# Shaping a minibinder against a C-type lysozyme inhibitor domain

The target is a C-type lysozyme inhibitor domain-containing protein from Sphingomonadaceae, possibly one domain of a longer chain. Its binding site combines a helix near the N-terminus, the largely nonpolar loop that follows, and a patch of strands with adjoining loops.

Target sequence: MTQGHSPQDDQAAALANAAPVELPPSVKSSKKYRCKDSSIVSVDFLSDDLSATVTPAGGSPTPLKAAAAGGPFVAEGFAVSGAGTSINITLPGKGAQACKA

Starting minibinder, 92 residues: SFFDGMSVDEARDEFKNILKNIAKILKKDKKNRVNANLLKIAAKKLDKKGGQEEGLRIAVLVSQRLKKERKGLAQFIYIMVMRFYSKLKAAS

Here is the predicted structure of the unmutated complex.
């Protein structure tokens, strides 16, 4: 019985050893916010101060980017403005809303 | 949030399972079999002391390779890497 080395296994091994890939920044703080519509939205603020993730309760996380340290953090249909206990969050299909941790 | 309330060991085991499950999904599509194999390699690296960052880099590579055709899955992998890496750094 031959060894189970497929061309896809060989290609994967070569790619695993290829050029370096940057790891994401770490989470600096993570907060759950209650928005004006009573929904719960979690936000991770990342250590580079240029990235965040936003996760509606029961939904999928979405990465956000800022042009300047501290925000606003944006992706298509998403925005997070602020970083403290009171912030504004925009989600797809919703307007901006005040949200409190 | 994923991995909240878990130890590093518990988060590693959960993340390994997540990667293996994604690999199974990807194997169903022939053009993604290399990506599936990369995720299996990443899961194995997570088991090795000193291999966790290497495993994370491989998972990020798969995220980058999936961006155009599987954007939601690519984002999910990237964010799971971010959250697990954050637990590793907090434990050091």
């Amino acid at each position: 019985m031959t060894q189970g080395h497929s061309p896809q296994d060989d290609q994967a091994a070569a790619l695993a050893n290829a050029a370096p890939v940057e790891l994401p920044p770490s989470v600096k703080s993570s907060k759950k916010y209650r928005c004006k519509d009573s929904s719960i939205v979690s936000v991770d603020f990342l250590s580079d101060d240029l990235s965040a993730t936003v996760t509606p309760a029961g939904g999928s996380p979405t990465p956000l980017k800022a042009a300047a340290a501290g925000g606003p953090f944006v992706a298509e249909g998403f925005a997070v403005s602020g970083a403290g206990t009171s912030i504004n969050i925009t989600l797809p299909g919703k307007g901006a809303q005040a949200c409190k941790a | 949030s994923f991995f909240d309330g878990m130890s590093v060991d518990e988060a590693r085991d959960e993340f390994k399972n997540i990667l293996k499950n994604i690999a199974k999904i990807l194997k169903k599509d022939k053009k993604n079999r290399v990506n599936a194999n990369l995720l299996k390699i990443a899961a194995k690296k997570l088991d090795k002391k000193g291999g966790q960052e290497e495993g994370l880099r491989i998972a990020v590579l798969v995220s980058q390779r999936l961006k155009k055709e599987r954007k939601g899955l690519a984002q999910f992998i990237y964010i799971m890497v971010m959250r697990f890496y954050s637990k590793l750094k907090a434990a050091s």

Every structure and outcome here reflects a computed view of the interface, not a laboratory measurement.

At the start, binder helix 2 lies against the target helix, helix 3 reaches from there to the loop, and helix 4 spans the loop and strands. Each design mutates the best sequence so far, the incumbent, and is compared with it.

## The end of helix 4

If p.Ile58Trp/p.Ser86Leu is applied to the binder, predicted binding falls sharply. Originally, binder Ile58 rests on target Ala16, while Ser86 touches target Ser26 and hydrogen-bonds to the backbone of Val27. The mutant cannot be placed reliably on the target. Tryptophan may be too bulky, and a leucine side chain cannot hydrogen-bond, but the blame cannot be divided between them.

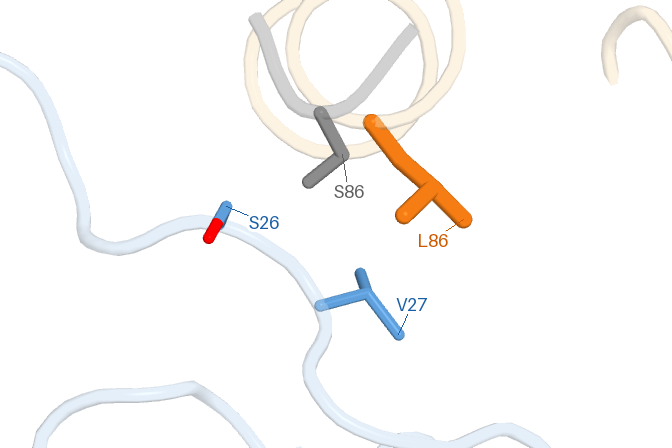
Binder p.Ser86Leu beside target Ser26 and Val27, with the old side chain gray, the new one orange and target residues blue. These views use one predicted model apiece and draw its polar contacts as dashes; some don't hold up in repeat predictions, and the text doesn't count them.

The mutation p.Ser86Asp in the binder leaves modelled binding about as it is. Aspartate keeps the hydrogen bond to the backbone of target Val27 but loses Ser26, and some helix 2 contacts rearrange. A small polar residue that preserves this bond seems acceptable. The starting design remains the incumbent.

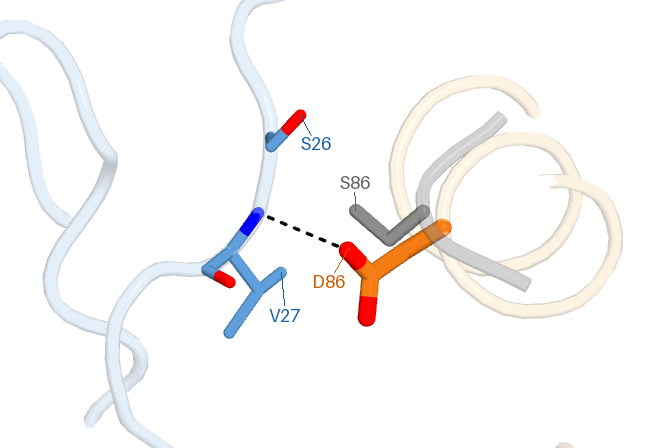
Binder p.Ser86Asp with target Ser26 and Val27.

## The target helix and the loop beyond it

For p.Leu38Ala, the predicted binding outlook is neutral. Binder Leu38 lies against target Ala12, Leu15 and Ala16, whereas alanine only grazes Ala12 and Leu15. Binder Arg65 now reaches target Leu15, which may offset the lost packing.

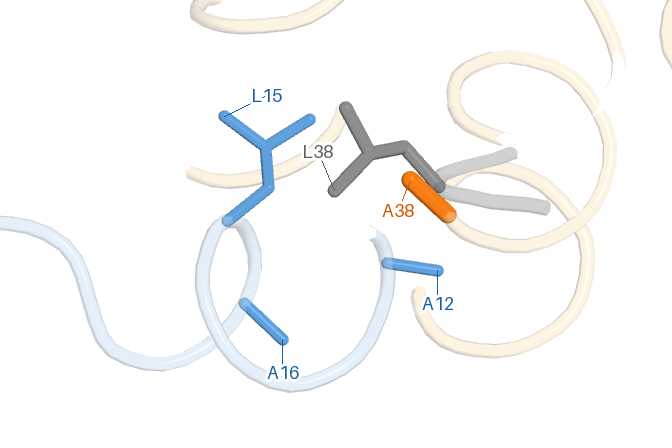
Binder p.Leu38Ala with target Ala12, Leu15 and Ala16.

Swapped into the incumbent, p.Arg57Leu hardly alters computed binding. Leucine keeps arginine's contacts with target Val21 and Leu23 and adds Glu22, while binder Leu56 joins in on target Leu23. This suggests that the arginine serves mainly through its hydrocarbon stem, which leucine can imitate.

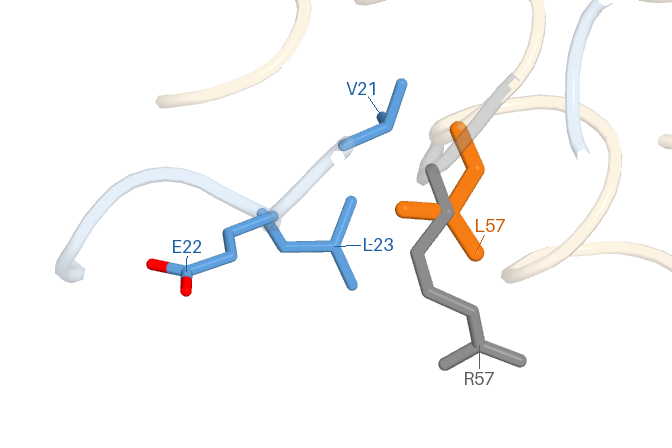
Binder p.Arg57Leu with target Val21, Glu22 and Leu23.

If the binder takes p.Val81Thr, binding is expected to stay flat. Valine touches target Pro24; threonine, similar in shape but polar, makes no lasting contact. Binder Val60 picks up that proline, perhaps compensating.

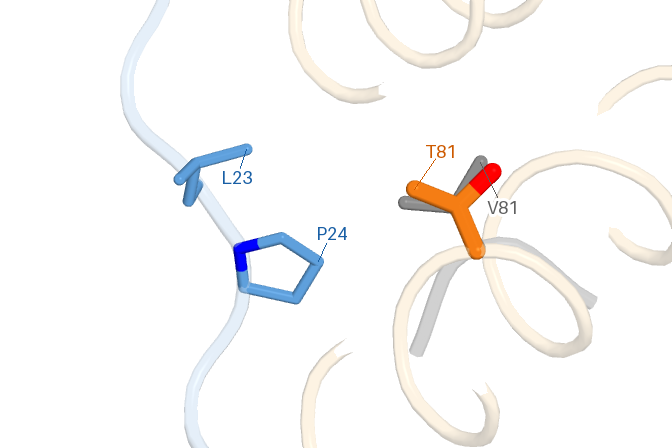
Binder p.Val81Thr with target Leu23 and Pro24.

The mutation p.Leu38Val leaves predicted binding essentially unchanged. Valine holds target Ala12 and Leu15 but gives up Ala16. Since alanine is tolerated too, binder position 38 apparently does not need leucine's full length. None of the mutations so far is kept.

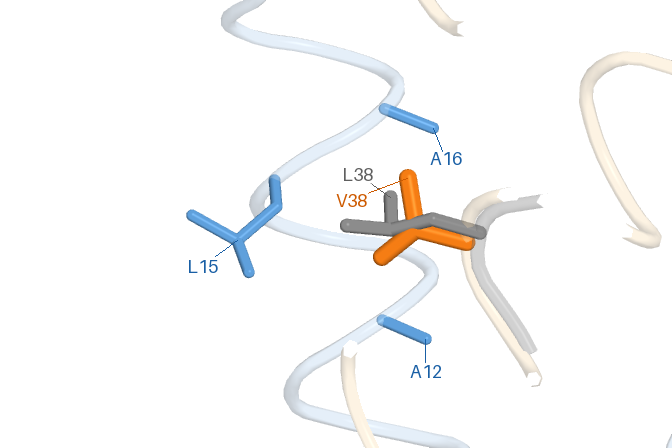
Binder p.Leu38Val with target Ala12, Leu15 and Ala16.

For p.Arg33Lys, the computed outlook is positive, and this design becomes the incumbent. Arginine leans on target Gln8, but lysine has no stable partner. Binder Val34 leaves target Gln8 and Ala12, and binder Asn37 loses its hydrogen bond to target Asp9. Meanwhile binder Leu38, Leu56 and Ile58 gain target Ala14, Leu23 and Leu15, respectively. The benefit may therefore be indirect, arising from resettled nonpolar packing.

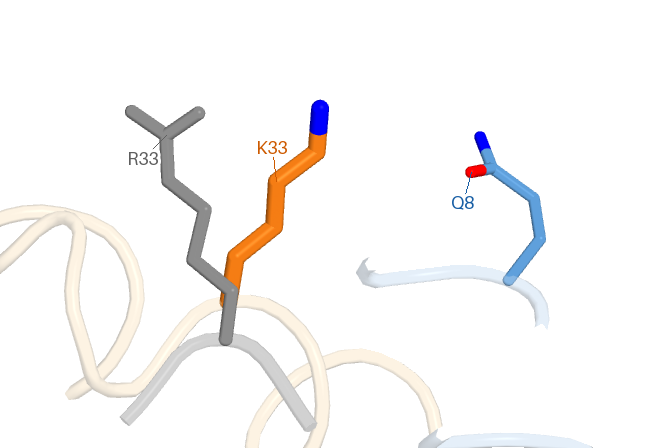
Binder p.Arg33Lys with target Gln8.

## Helices 3 and 4 across the loop and strands

Introduced into the incumbent, p.Ile79Val greatly boosts predicted binding and is carried forward. Isoleucine contacts target Thr53, Pro61, Thr62 and Pro63; valine retains only Thr53 and Pro61. Both are β-branched and nonpolar, so the smaller one may let helix 4 sit more comfortably, though the contacts alone do not explain so large a gain.

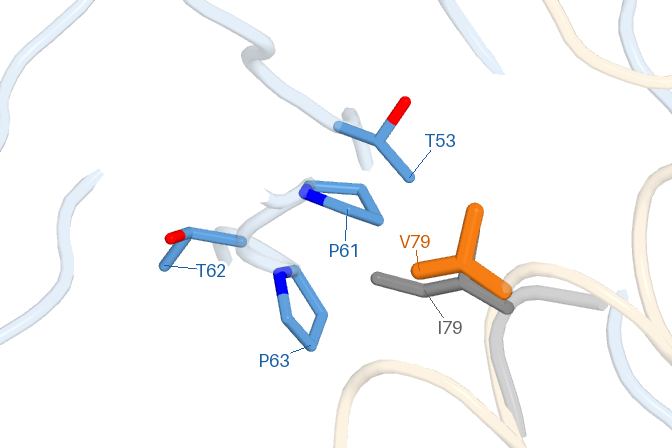
Binder p.Ile79Val with target Thr53, Pro61, Thr62 and Pro63.

If p.Leu61Arg is applied, modelled binding goes down, so leucine stays. In the incumbent it nestles among target Ala14, Asn17, Ala18 and Val21. Arginine touches target Leu15 and Val21 and hydrogen-bonds to the backbones of Leu15 and Ala19. Those bonds probably fail to repay the cost of bringing a charge onto a mostly nonpolar surface.

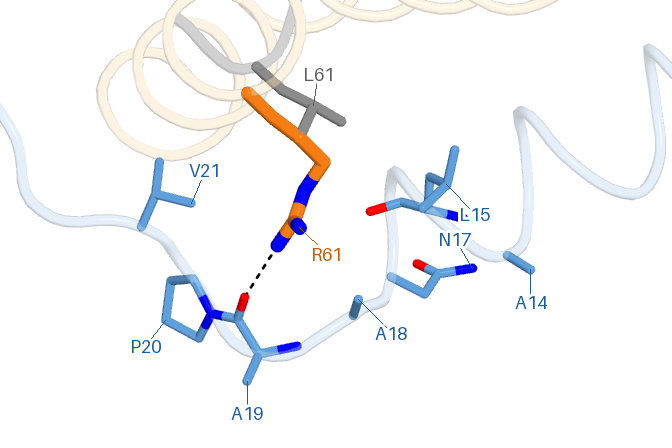
Binder p.Leu61Arg with target Ala14, Leu15 and Asn17 through Val21.

The mutation p.Met82Ile strengthens predicted binding and joins the incumbent. Methionine stretches across target Pro24, Val27, Leu46 and Thr53, while isoleucine keeps Pro24 and Leu46. A less flexible side chain may lose less freedom on binding. Helix 2 also regains target Gln8 and Ala12, but it does so with p.Leu61Arg too, so that shift alone is no explanation.

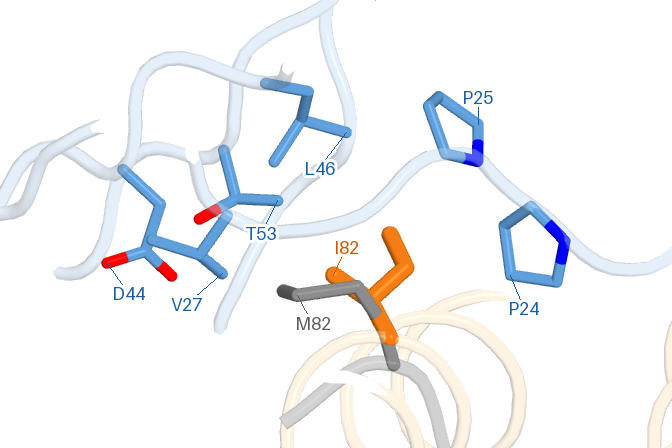
Binder p.Met82Ile with target residues including Pro24, Val27, Leu46 and Thr53.

For p.Tyr78Lys/p.Met80Arg, the modelled outlook is strongly negative, and the pair is dropped. Binder Tyr78 lies against target Pro24 and Pro63, as aromatic rings often do with prolines. Lysine gives this up and brings a positive charge near target Lys65. Binder residue 80 only brushes target Pro61 before and after, while binder Phe76 loses that proline. The change at 78 is the likelier cause, although it is not tested alone.

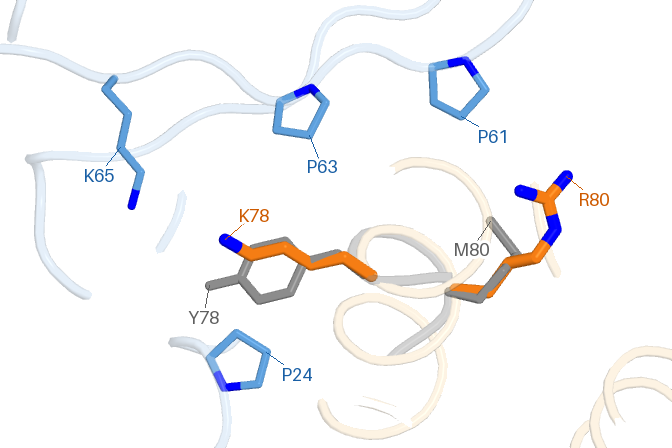
Binder p.Tyr78Lys/p.Met80Arg with target Pro24, Pro61, Pro63 and Lys65.

## The edges of the target helix

Swapped into the incumbent, p.Glu54Asp makes little difference to expected binding and is not kept. Glutamate only skims target Ala16, and the shorter aspartate has no persistent contact, so there seems little to lose.

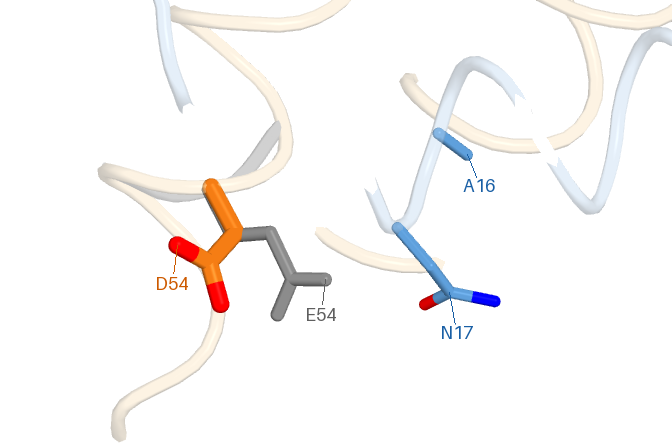
Binder p.Glu54Asp with target Ala16 and Asn17.

If p.Asn37Asp/p.Ile58Val is applied, computed binding stays level and the incumbent stands. Binder Asn37 hydrogen-bonds to target Asp9, whereas aspartate sets a like charge beside it. Binder residue 58 touches target Ala16 either way. The repulsion may be weak at this edge, or the mutations may offset each other.

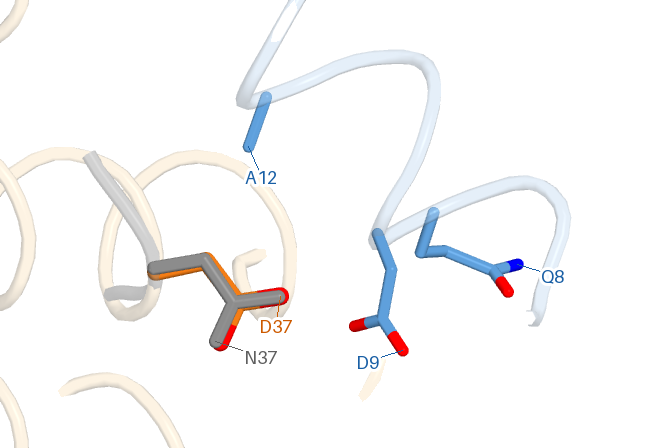
Binder p.Asn37Asp with target Gln8, Asp9 and Ala12.

## Helix 4 over the central loop

The mutation p.Ile82Tyr weakens predicted binding, so isoleucine remains. Tyrosine keeps target Pro24 and Leu46, adds Val27, and hydrogen-bonds to Asp44 and Thr53. Its ring may crowd the site, or its hydroxyl may be costly to bury. Methionine and tyrosine both reach more of the target than isoleucine, yet both fare worse, suggesting that compact fit matters more than reach.

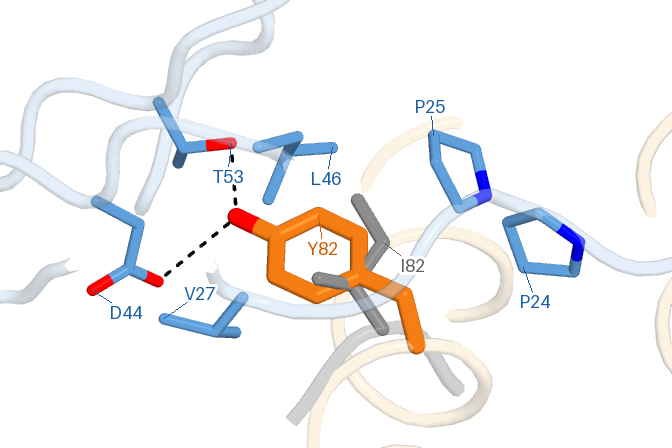
Binder p.Ile82Tyr with target residues including Pro24, Val27, Asp44, Leu46 and Thr53.

For p.Tyr85Pro, the predicted outlook is negative, and tyrosine is retained. Its ring rests on target Leu23; proline loses that contact and the binder shifts position. Proline also lacks the backbone NH that helical hydrogen bonding requires, so distortion of helix 4 may add to the loss.

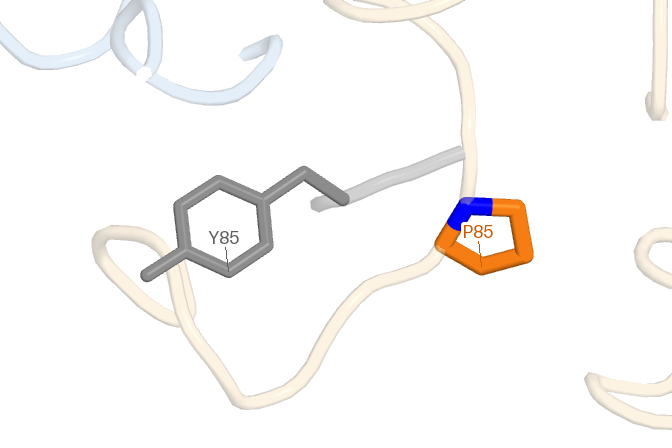
Binder p.Tyr85Pro, with the old binder laid onto the new pose and no target residue near enough to draw.

## The flanks of the interface

Placed in the incumbent, p.Ile41Lys does not appreciably alter modelled binding and is set aside. Isoleucine sits against target Ala12 and Ala16, while lysine makes only glancing contact with these and Ala13. Close packing here appears dispensable.

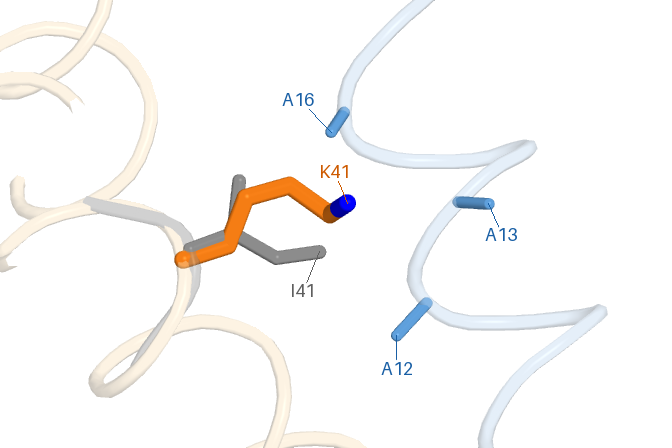
Binder p.Ile41Lys with target Ala12, Ala13 and Ala16.

If p.Gly72Lys/p.Gln75Asn is applied, predicted binding goes up, and both mutations are kept. Binder Gly72 has no regular partner, and lysine just reaches target Ser60. Asparagine, like glutamine, lies on target Pro63. Farther away, helix 2 leaves target Gln8 and Ala12, gains packing on Ala14 and Leu15, and hydrogen-bonds to Gln11 through binder Asn37. Replacing glycine may steady helix 4, but neither mutation can be credited alone.

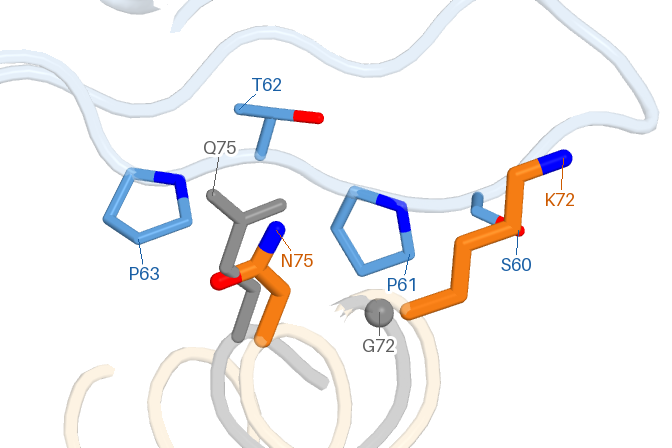
Binder p.Gly72Lys/p.Gln75Asn with target Ser60, Pro61, Thr62 and Pro63.

## The whole interface

The best design carries p.Arg33Lys/p.Gly72Lys/p.Gln75Asn/p.Ile79Val/p.Met82Ile. It is predicted to bind far better than the start, and its interface is modelled with confidence.

Final sequence: SFFDGMSVDEARDEFKNILKNIAKILKKDKKNKVNANLLKIAAKKLDKKGGQEEGLRIAVLVSQRLKKERKKLANFIYVMVIRFYSKLKAAS

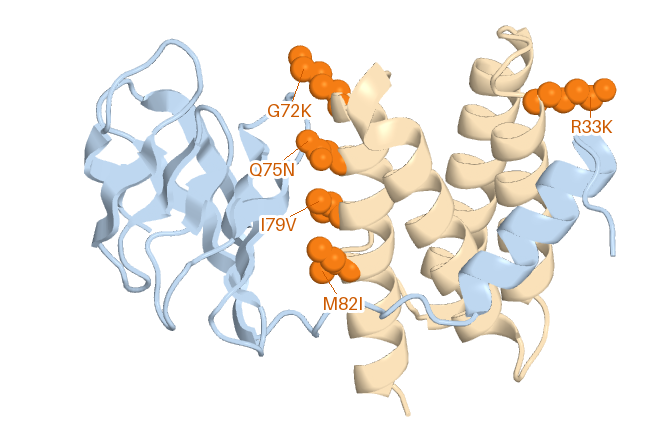
The final complex, with the target pale blue, the binder pale orange and side chains that differ from the start as orange spheres.

The predictions favor compact, β-branched nonpolar residues at the center of helix 4: binder Val79 against target Thr53, Pro61 and Pro63, and binder Ile82 against target Pro24 and Leu46. Around these, they favor keeping binder Leu61 on the nonpolar patch by target Val21, binder Tyr85 on target Leu23, and probably binder Tyr78 on the target prolines.

Polar contacts complete the modelled interface. Binder position 86 accepts serine or aspartate for its bond to the target Val27 backbone. Binder Arg83 and Lys71 form salt bridges with target Asp44 and Glu76, respectively, though their importance is untested. On the binder's flanks, lysine is favored over arginine at 33, and Lys72 and Asn75 are favored as a pair. Positions 38, 41, 54, 57 and 81 tolerate the substitutions tried.

The predictions argue against arginine at binder position 61, tyrosine at 82 and proline at 85, and most strongly against Trp58 with Leu86 or Lys78 with Arg80. Overall, they favor a snug nonpolar fit over larger side chains, even ones that add hydrogen bonds.